# Swapping side chains on a minibinder for a cytochrome P460 protein

The target is a cytochrome P460 domain-containing protein from Pseudomonadota.

Target sequence: MGRLIIALAAFGLMGADAPAPIPDFPDGYRDWRHVSTGLIGPHAPAYAANGGFHHIYANPAALRGYKAGRFPDGAVLVYDLFEAVDRGGDVTAQGPRRHVDVMVKDSRRFARTGGWGYAEFAAGERAPRPGMAAACHACHERVQARDYVFSGLRD

Starting minibinder: MEETQRKMVDIFFALMELSMNGKYNERYEELKKELEELVKKSDNPFSRAMRAGHFPPPFGYEFDQ

In silico complex, binder last:
Amino acid sequence: MGRLIIALAAFGLMGADAPAPIPDFPDGYRDWRHVSTGLIGPHAPAYAANGGFHHIYANPAALRGYKAGRFPDGAVLVYDLFEAVDRGGDVTAQGPRRHVDVMVKDSRRFARTGGWGYAEFAAGERAPRPGMAAACHACHERVQARDYVFSGLRD
Amino acid sequence: MEETQRKMVDIFFALMELSMNGKYNERYEELKKELEELVKKSDNPFSRAMRAGHFPPPFGYEFDQ
């Protein structure tokens, strides 16, 4: 009497799409052009997630994008967020980093999100938070006419 | 974009506009409560991001002139 052994195939999704692409951590971004800084305070709707001092950096391609009003492939924007530390006396200082967010323009790679890839990295982490791209894109769609970028150059 | 997600994004930006104009009034509180309720009962990319506390930054929205 032989035993019948049924081995289930480990994986076989019919019609499965490739995993959504995620941008890499933007190594060296602090050497790029600093575009602007801002402070998001406790009463802002975005405070819980994005409260603090943020710095926007742009690589050379992204700088060309700001000037042209449309970003070429290879453009990278970084949002580098830090805690804001109240020192009293109307002095607010930059504290520890909270997270780093990146936008990467690649019209073919990120076609599903308007040509932009999105990622967020917790402070000290090089692995991105999963599942962020669709949420990021949902907000940025509001400025599709500006090539999905809210910011402008500031001196 | 799914209809509920679009509504949630619209409410978020309305809150941002009110906030940027210093209008932390009854309308602001109504919209804030409505958004909080939608976040609790919805399951979409935006609501999941809000619940996780990893709400994506709108890269310089607060800098609009």
């Amino acid at each position: 009497m032989g035993r019948l052994i049924i081995a289930l195939a480990a994986f076989g999704l019919m019609g499965a799409d490739a995993p959504a692409p995620i941008p890499d951590f933007p190594d060296g971004y602090r050497d790029w052009r600093h575009v602007s800084t801002g402070l998001i305070g406790p009463h802002a709707p975005a405070y819980a997630a994005n409260g603090g001092f943020h710095h926007i950096y742009a690589n050379p391609a992204a700088l060309r994008g700001y000037k042209a009003g449309r970003f070429p492939d290879g453009a990278v924007l970084v949002y580098d967020l830090f805690e804001a530390v109240d020192r009293g006396g109307d002095v607010t200082a930059q504290g520890p980093r909270r997270h780093v967010d990146v936008m990467v323009k690649d019209s073919r790679r990120f076609a599903r999100t308007g040509g932009w890839g999105y990622a967020e990295f917790a402070a000290g982490e090089r692995a991105p938070r999963p599942g962020m791209a669709a949420a990021c894109h949902a907000c940025h769609e509001r400025v599709q006419a500006r090539d999905y970028v809210f910011s402008g150059l500031r001196d | 974009m799914e209809e509920t997600q679009r509504k949630m994004v619209d409410i978020f930006f309305a809150l941002m506009e009110l906030s940027m104009n210093g209008k932390y009034n009854e309308r602001y509180e109504e919209l804030k409560k409505e958004l909080e309720e939608l976040v609790k009962k919805s399951d979409n990319p935006f609501s999941r991001a809000m619940r996780a506390g990893h709400f994506p930054p709108p890269f310089g929205y607060e800098f609009d002139q």

Every structure and outcome here comes from computational prediction, and none has been measured.

## 1. Phe55 and Phe63

What happens with isoleucine in place of the binder's Phe55 and aspartate in place of Phe63? These loop residues touch target Ala49, and target Gly38 and His54, respectively, and both make backbone hydrogen bonds.

The variant scores far below the starting design, which remains the template, the best design so far and the base for further swaps. No reliable complex emerges. Shedding both rings may cost too much packing here, though neither swap can be blamed alone.

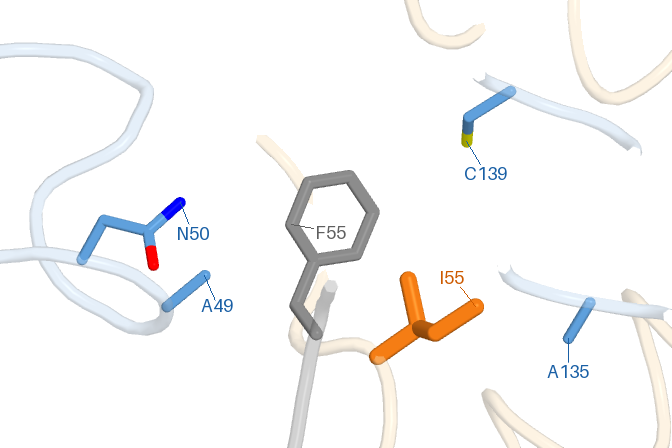
Isoleucine in place of Phe55 near target Ala49 and Asn50, with the old side chain gray, the new one orange and target residues blue. Here and below, any dashes link polar atoms that lie close in one sampled model; the text follows the consensus of the predictions, so the two can differ.

## 2. Phe12 and Phe13

How does the first helix fare with glutamine in place of Phe12 and valine in place of Phe13? Phe12 covers target Pro45 and Ala46, while Phe13 meets target Cys139, Arg142 and Phe150.

Predicted affinity falls sharply, and the binder's placement becomes uncertain. A polar side chain and a short one probably cannot replace two rings that span separate patches of the target.

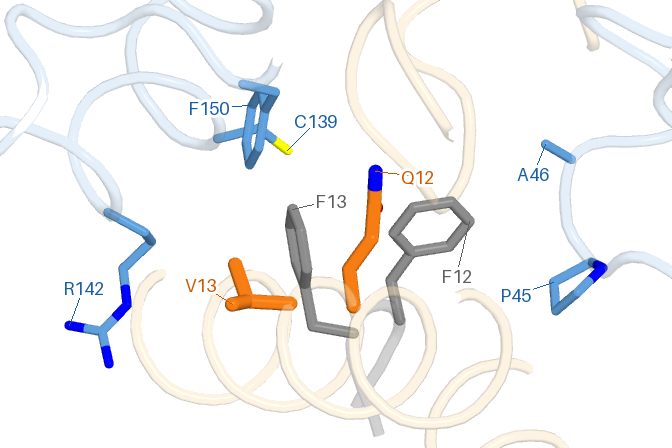
Glutamine in place of Phe12 and valine in place of Phe13, with target Pro45, Ala46, Cys139, Arg142 and Phe150.

## 3. Met1 and His54

What about tyrosine in place of Met1 and tryptophan in place of the binder's His54? Met1 grazes target Glu141. His54, in a loop, lies against target Arg129 and Met132 and hydrogen-bonds to the arginine.

This is a poorer predicted binder. Tyr1 finds no lasting contact, and Trp54 keeps the packing without the hydrogen bond, while binder Pro56 leaves target Met132. Histidine's ring can accept a hydrogen bond from arginine, which may explain the preference.

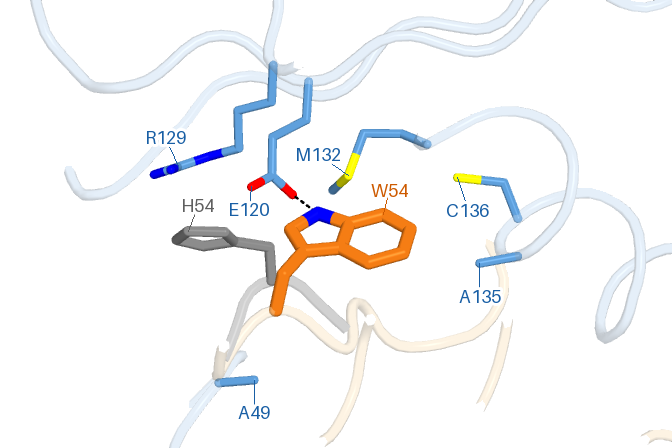
Tryptophan in place of binder His54, with target Glu120, Arg129 and Met132.

## 4. Val9 and Gly53

What comes of tyrosine in place of Val9 and valine in place of Gly53? Val9, on the first helix, nestles against target Ala138, Cys139 and Arg142, and the loop glycine skims target Ala49.

The result is a large predicted loss, with no dependable binding geometry. Both swaps add bulk close to the target, so crowding at either site is plausible.

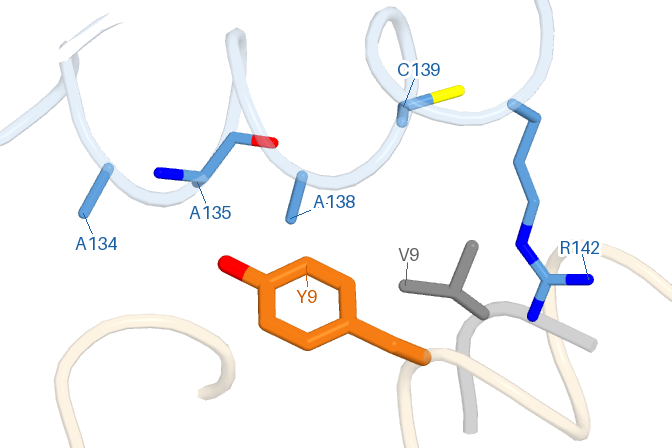
Tyrosine in place of Val9, with target Ala138, Cys139 and Arg142.

## 5. Gly53 and Glu62

How does the loop respond to phenylalanine in place of Gly53 and leucine in place of Glu62? The originals only brush target Ala49 and Ile40, respectively.

The variant scores below the template. Phe53 reaches target Ala48 and Leu62 has no steady partner. The binder shifts, losing contacts from Val9, Pro56 and Phe59, so accommodating the ring may disturb packing elsewhere.

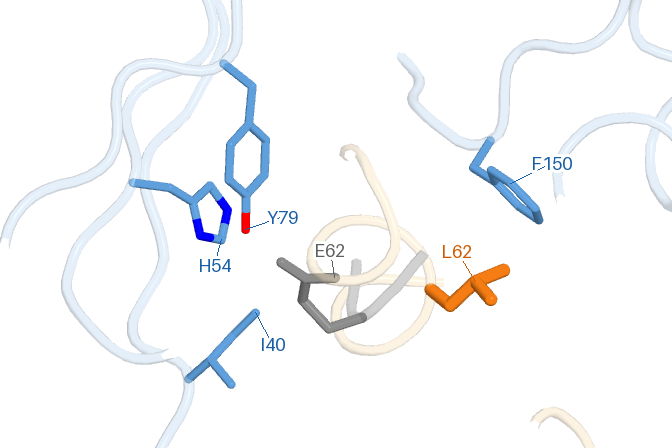
Leucine in place of Glu62, with target Ile40, His54, Tyr79 and Phe150.

## 6. Pro45 and Tyr61

What follows from alanine in place of the binder's Pro45 and phenylalanine in place of Tyr61? The proline, in the third helix, touches target Ala134 and Ala135. The loop tyrosine leans on target Phe150.

Predicted affinity falls. Ala45 keeps both partners, but Phe61 disengages and binder Phe59 loses target His140. The looser loop packing seems to outweigh a new hydrogen bond from binder His54 to target Glu120.

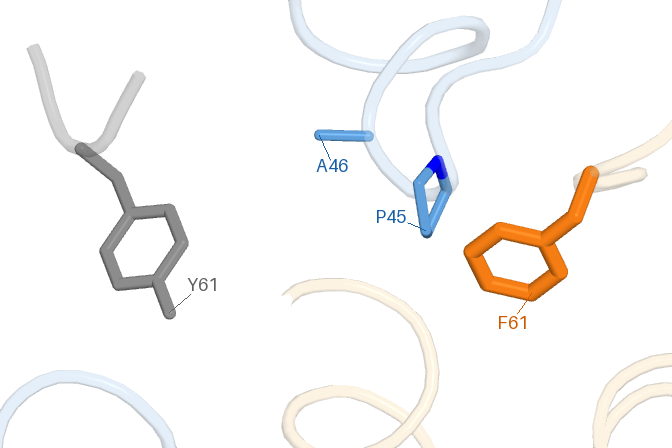
Phenylalanine in place of Tyr61, with target Pro45 and Ala46 and the old binder laid onto the new pose.

## 7. Val9 and Asp10

What does glutamine do in place of both Val9 and Asp10? These helix neighbors share target Arg142: the valine rests against it and the aspartate forms a salt bridge with it.

The variant is a much poorer predicted binder and cannot be placed with confidence. Neutral glutamine cannot form that salt bridge and is longer and more polar than valine, so either swap could be responsible.

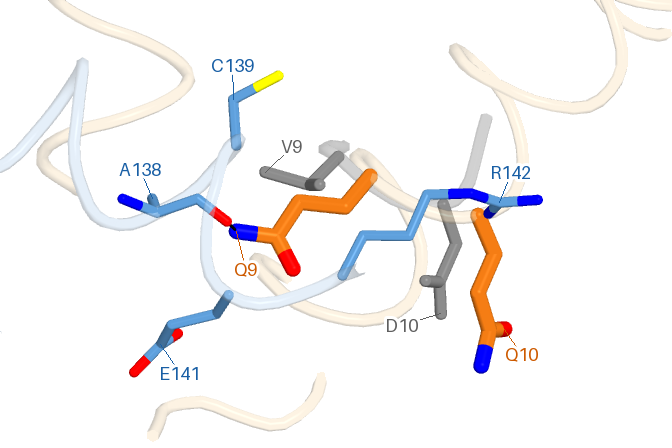
Glutamine in place of both Val9 and Asp10, with target Ala138, Cys139, Glu141 and Arg142.

## 8. Glu62 and Asp64

How does the binder's tail take arginine in place of Glu62 and valine in place of Asp64? The two acids make only glancing contact, with target Ile40 and Phe150 respectively.

The pair brings a predicted loss. Neither newcomer settles on the target, while binder Val9 loses target Cys139 and binder Phe59 loses target Val102. The local contacts do not explain these more distant changes.

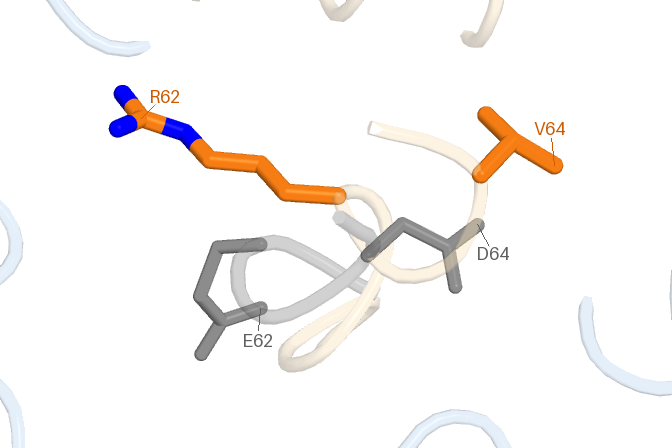
Arginine in place of Glu62 and valine in place of Asp64, with the old binder laid onto the new pose.

## 9. Pro58 and Glu62

What if the loop has glutamine in place of Pro58 and leucine in place of Glu62? Pro58 sits against target Phe150, and Glu62 just reaches target Ile40.

This variant scores below the template. Leu62 picks up target Phe150, but Gln58 makes only faint contacts, and binder Pro57 lets go of target Asn50, Tyr79 and Asp101. The rigid Pro58 probably helps hold its neighbor in position.

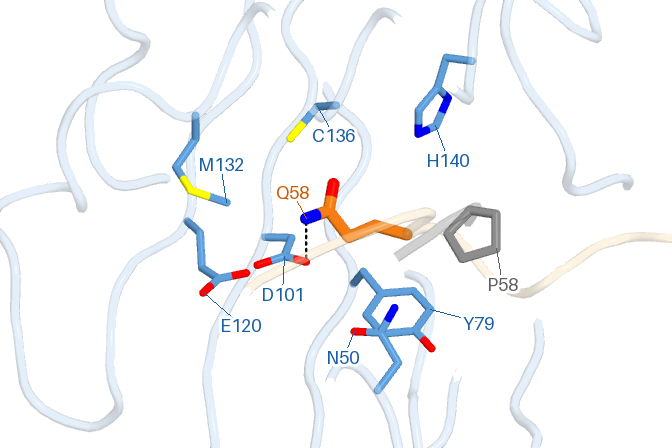
Glutamine in place of Pro58, with target Asn50, Tyr79, Asp101 and His140.

## 10. Phe63 and Asp64

What is the effect of aspartate in place of Phe63 and tyrosine in place of Asp64? Phe63 touches target Gly38 and His54 and has a backbone hydrogen bond to target Arg154. Asp64 grazes target Phe150.

Predicted affinity rises, and this variant becomes the template. Asp63 forms a salt bridge with target Arg154, and Tyr64 spreads over target Val143, Arg146 and Phe150, although binder Val9 loses target Cys139. The acid and the ring have effectively traded places, apparently giving each a suitable partner. Asp63 also appeared in variant 1, so its value may depend on the accompanying swap.

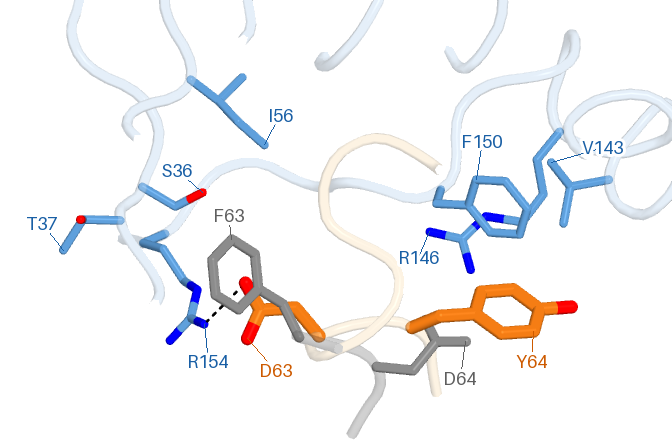
Aspartate in place of Phe63 and tyrosine in place of Asp64, with target Val143, Arg146, Phe150 and Arg154.

## 11. Val9 and Phe59

How does this template fare with tyrosine in place of Val9 and methionine in place of Phe59? Val9 now touches target Ala138 and Arg142. Phe59 reaches from the loop into a pocket of target Leu77, Val78, Tyr79, Asp101, Val102, Met103 and His140, and shares a backbone hydrogen bond with target Ser151.

The predicted loss is large. Tyr9 hydrogen-bonds to the backbone of target Ala135 and contacts target Ala138 and Cys139, while binder Phe46 loses that cysteine. Met59 keeps much of the pocket. Tyr9 also featured in variant 4, making its bulk the likelier cause.

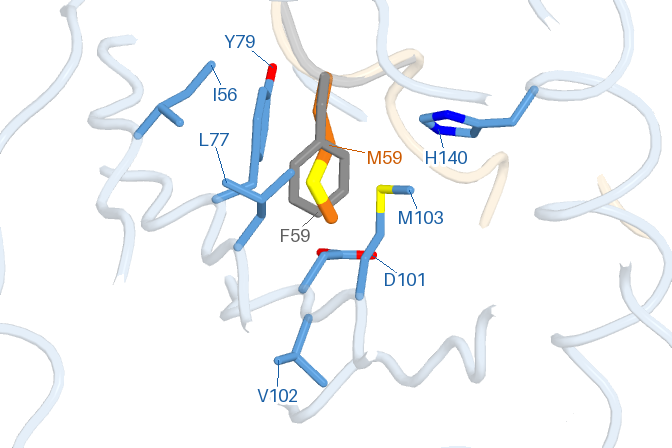
Methionine in place of Phe59, with target Leu77, Tyr79, Met103 and His140.

## 12. Phe55 and Phe59

And with isoleucine in place of Phe55 alongside methionine in place of Phe59? In the template, Phe55 touches target Cys139 and makes a backbone hydrogen bond to target Asn50, while Phe59 occupies the pocket.

The variant scores far above the template and replaces it. Ile55 keeps the hydrogen bond and settles on target Ala46 and Ala49. Met59 contacts target Tyr79, Asp101, Val102, Met103 and His140, with a backbone hydrogen bond to that histidine instead of target Ser151.

Slimmer nonpolar side chains may let the loop seat better. Each swap appeared earlier in a heavy loss, a reminder that a pair's outcome cannot be assigned to each member.

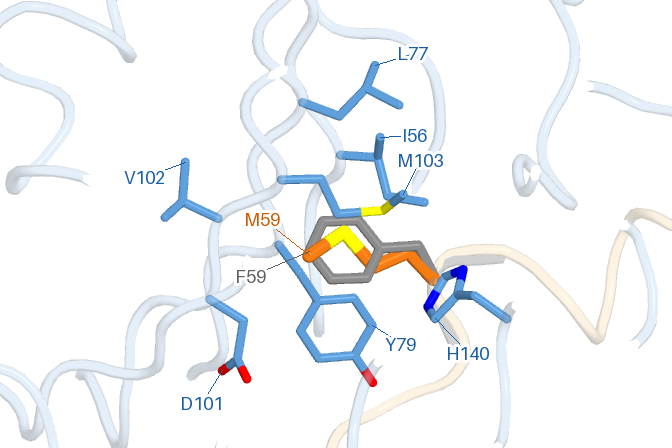
Methionine in place of Phe59, with target Tyr79, Asp101, Val102, Met103 and His140.

## 13. Phe12 and Met59

What results from methionine in place of Phe12 and glycine in place of Met59? Phe12 lies over target Pro45 and Ala46, and Met59 fills the pocket by target Tyr79 and His140.

Predicted affinity drops steeply, leaving no trustworthy model of the complex. Glycine would empty the pocket and loosen the loop, a likely cause, though losing the helix's ring may contribute.

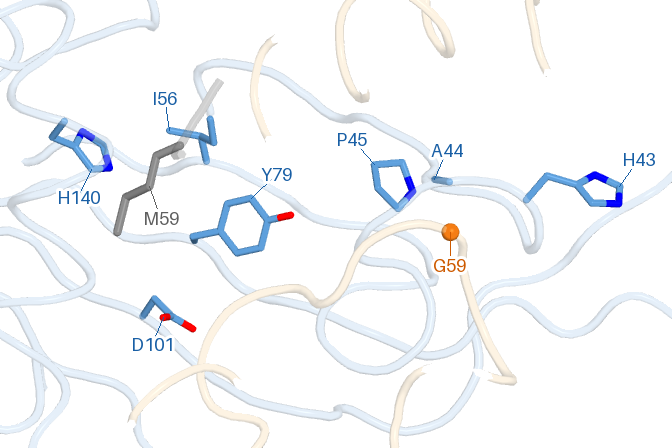
Glycine in place of Met59, laid onto the template's pose, with target Tyr79, Asp101 and His140.

## 14. Phe13 and Ser19

How does the first helix respond to aspartate in place of Phe13 and isoleucine in place of Ser19? Phe13 presses against target Cys139, Arg142 and Phe150, whereas Ser19 skims target His43, Ala44 and Pro45.

This is a far poorer predicted binder, with no clear placement. Even with an arginine nearby, a small charged group is probably ill suited to the surface that the ring covered.

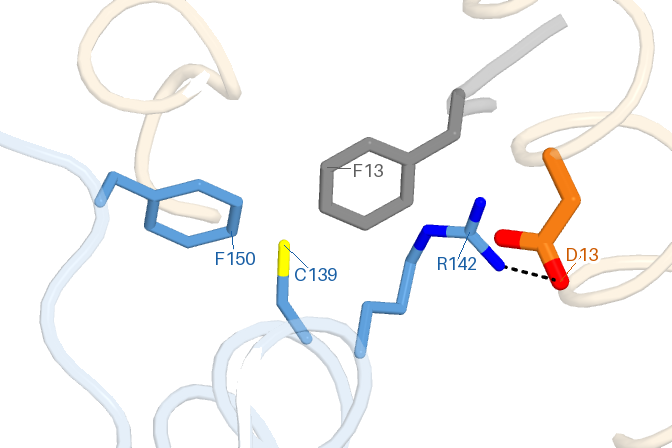
Aspartate in place of Phe13, with target Cys139, Arg142 and Phe150.

## 15. Leu15 and Asp63

What about alanine in place of Leu15 and glutamate in place of Asp63? Leu15, on the first helix, touches target Pro45, and Asp63 pairs with target Arg154.

The variant scores below the template. Yet Ala15 still touches the proline, and Glu63 keeps the salt bridge and adds a hydrogen bond to target Ser36. The contacts offer no clear explanation, though alanine may bury less surface.

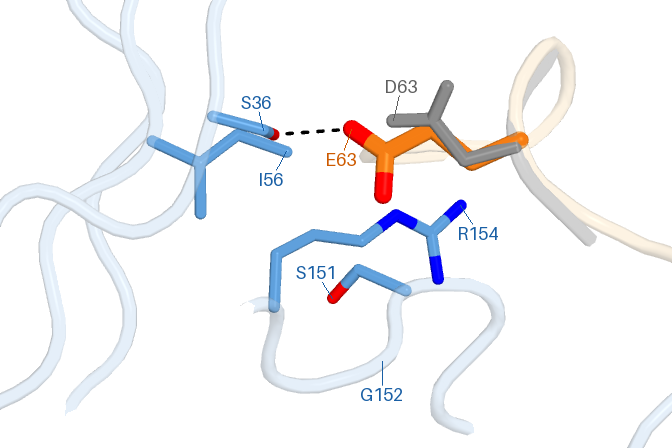
Glutamate in place of Asp63, with target Ser36 and Arg154.

## 16. Pro45 and Gly53

What happens with lysine in place of the binder's Pro45 and isoleucine in place of Gly53? The proline rests on target Ala134 and Ala135, and the glycine lightly touches target Ala49.

A large predicted loss follows, and the binding geometry is unresolved. Lysine brings charge to a nonpolar patch. Every variant that enlarges Gly53 has also lost ground, suggesting that the loop needs glycine's small size or backbone freedom.

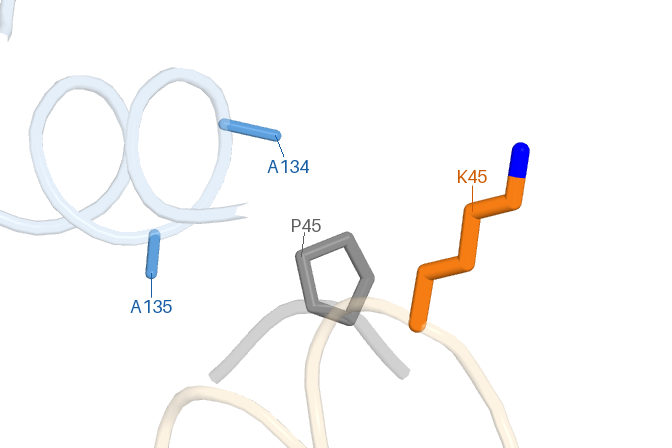
Lysine in place of binder Pro45, laid onto the template's pose, with target Ala134 and Ala135.

## 17. Glu17 and Ala49

What comes of aspartate in place of Glu17 and valine in place of the binder's Ala49? Glu17, on the first helix, has no regular target partner. Ala49, on the third, just reaches target Met132 and Ala135.

There is a predicted gain, and both swaps join the template. Val49 now packs against those two target residues, while Asp17 stays unengaged. Valine's extra methyl groups plausibly fill a small gap, although that swap is not tested alone.

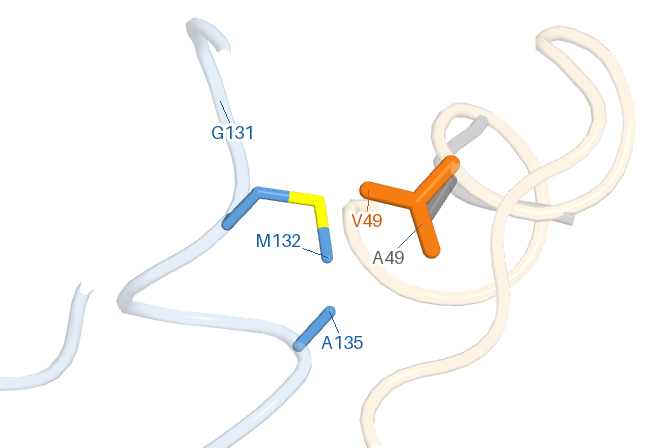
Valine in place of binder Ala49, with target Gly131, Met132 and Ala135.

## 18. Ile55 and Met59

How does the loop fare with phenylalanine in place of Ile55 and proline in place of Met59? Ile55 covers target Ala46 and Ala49, and Met59 holds the pocket and its backbone hydrogen bond to target His140.

The variant scores far below the template and yields no reliable complex. Earlier templates accommodated Phe55, so suspicion falls on proline, which lacks methionine's reach and constrains the backbone.

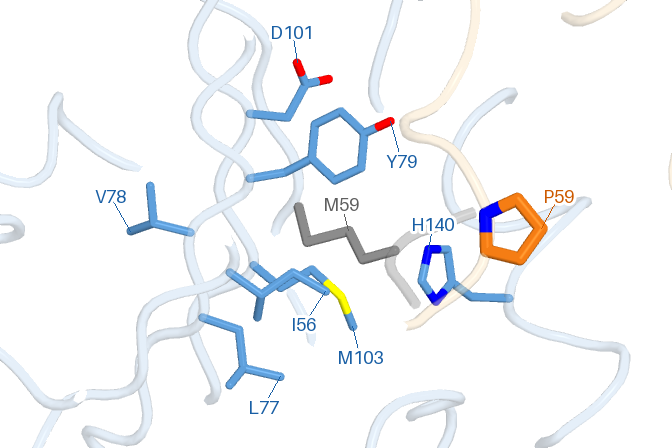
Proline in place of Met59, laid onto the template's pose, with target Tyr79, Asp101, Met103 and His140.

## What this target wants from a binder

The best design is variant 17, a far better predicted binder than the start. It carries forward Asp17, Val49, Ile55, Met59, Asp63 and Tyr64.

Its sequence: MEETQRKMVDIFFALMDLSMNGKYNERYEELKKELEELVKKSDNPFSRVMRAGHIPPPMGYEDYQ

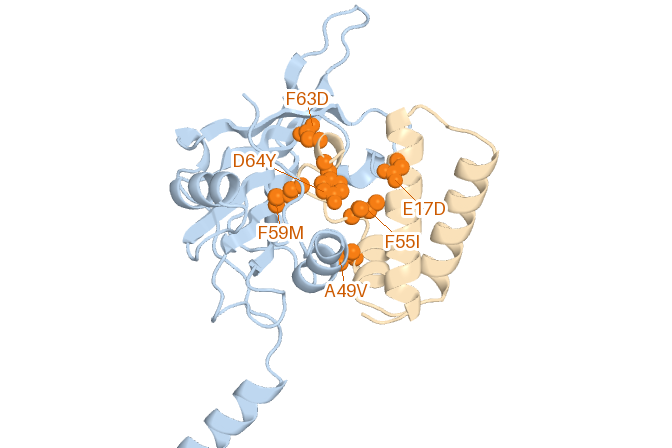
The whole final complex, with the target pale blue, the binder pale orange and side chains that differ from the start as orange spheres.

Because the swaps came in pairs, preferences at single positions are inferences. On the binder's first helix, the predictions favor compact Val9 against target Ala138, acidic Asp10 beside target Arg142, and the rings of Phe12 and Phe13 on target Ala46 and Phe150. On the third helix, they favor modest nonpolar residues, Pro45 and Val49, over target Met132, Ala134 and Ala135.

In the binder's long loop, they favor His54 beside target Arg129, an intact run of prolines, and Ile55 paired with Met59, whose flexible nonpolar side chain enters the pocket by target Tyr79 and His140. The tail scores best with Tyr61 and Tyr64 on target Phe150 and a short acid, Asp63, at target Arg154.

The predictions argue against bulk at binder positions 9 and 53, charge at 13 and 45, and glycine or proline at 59, where the pocket appears to need a long hydrophobic side chain.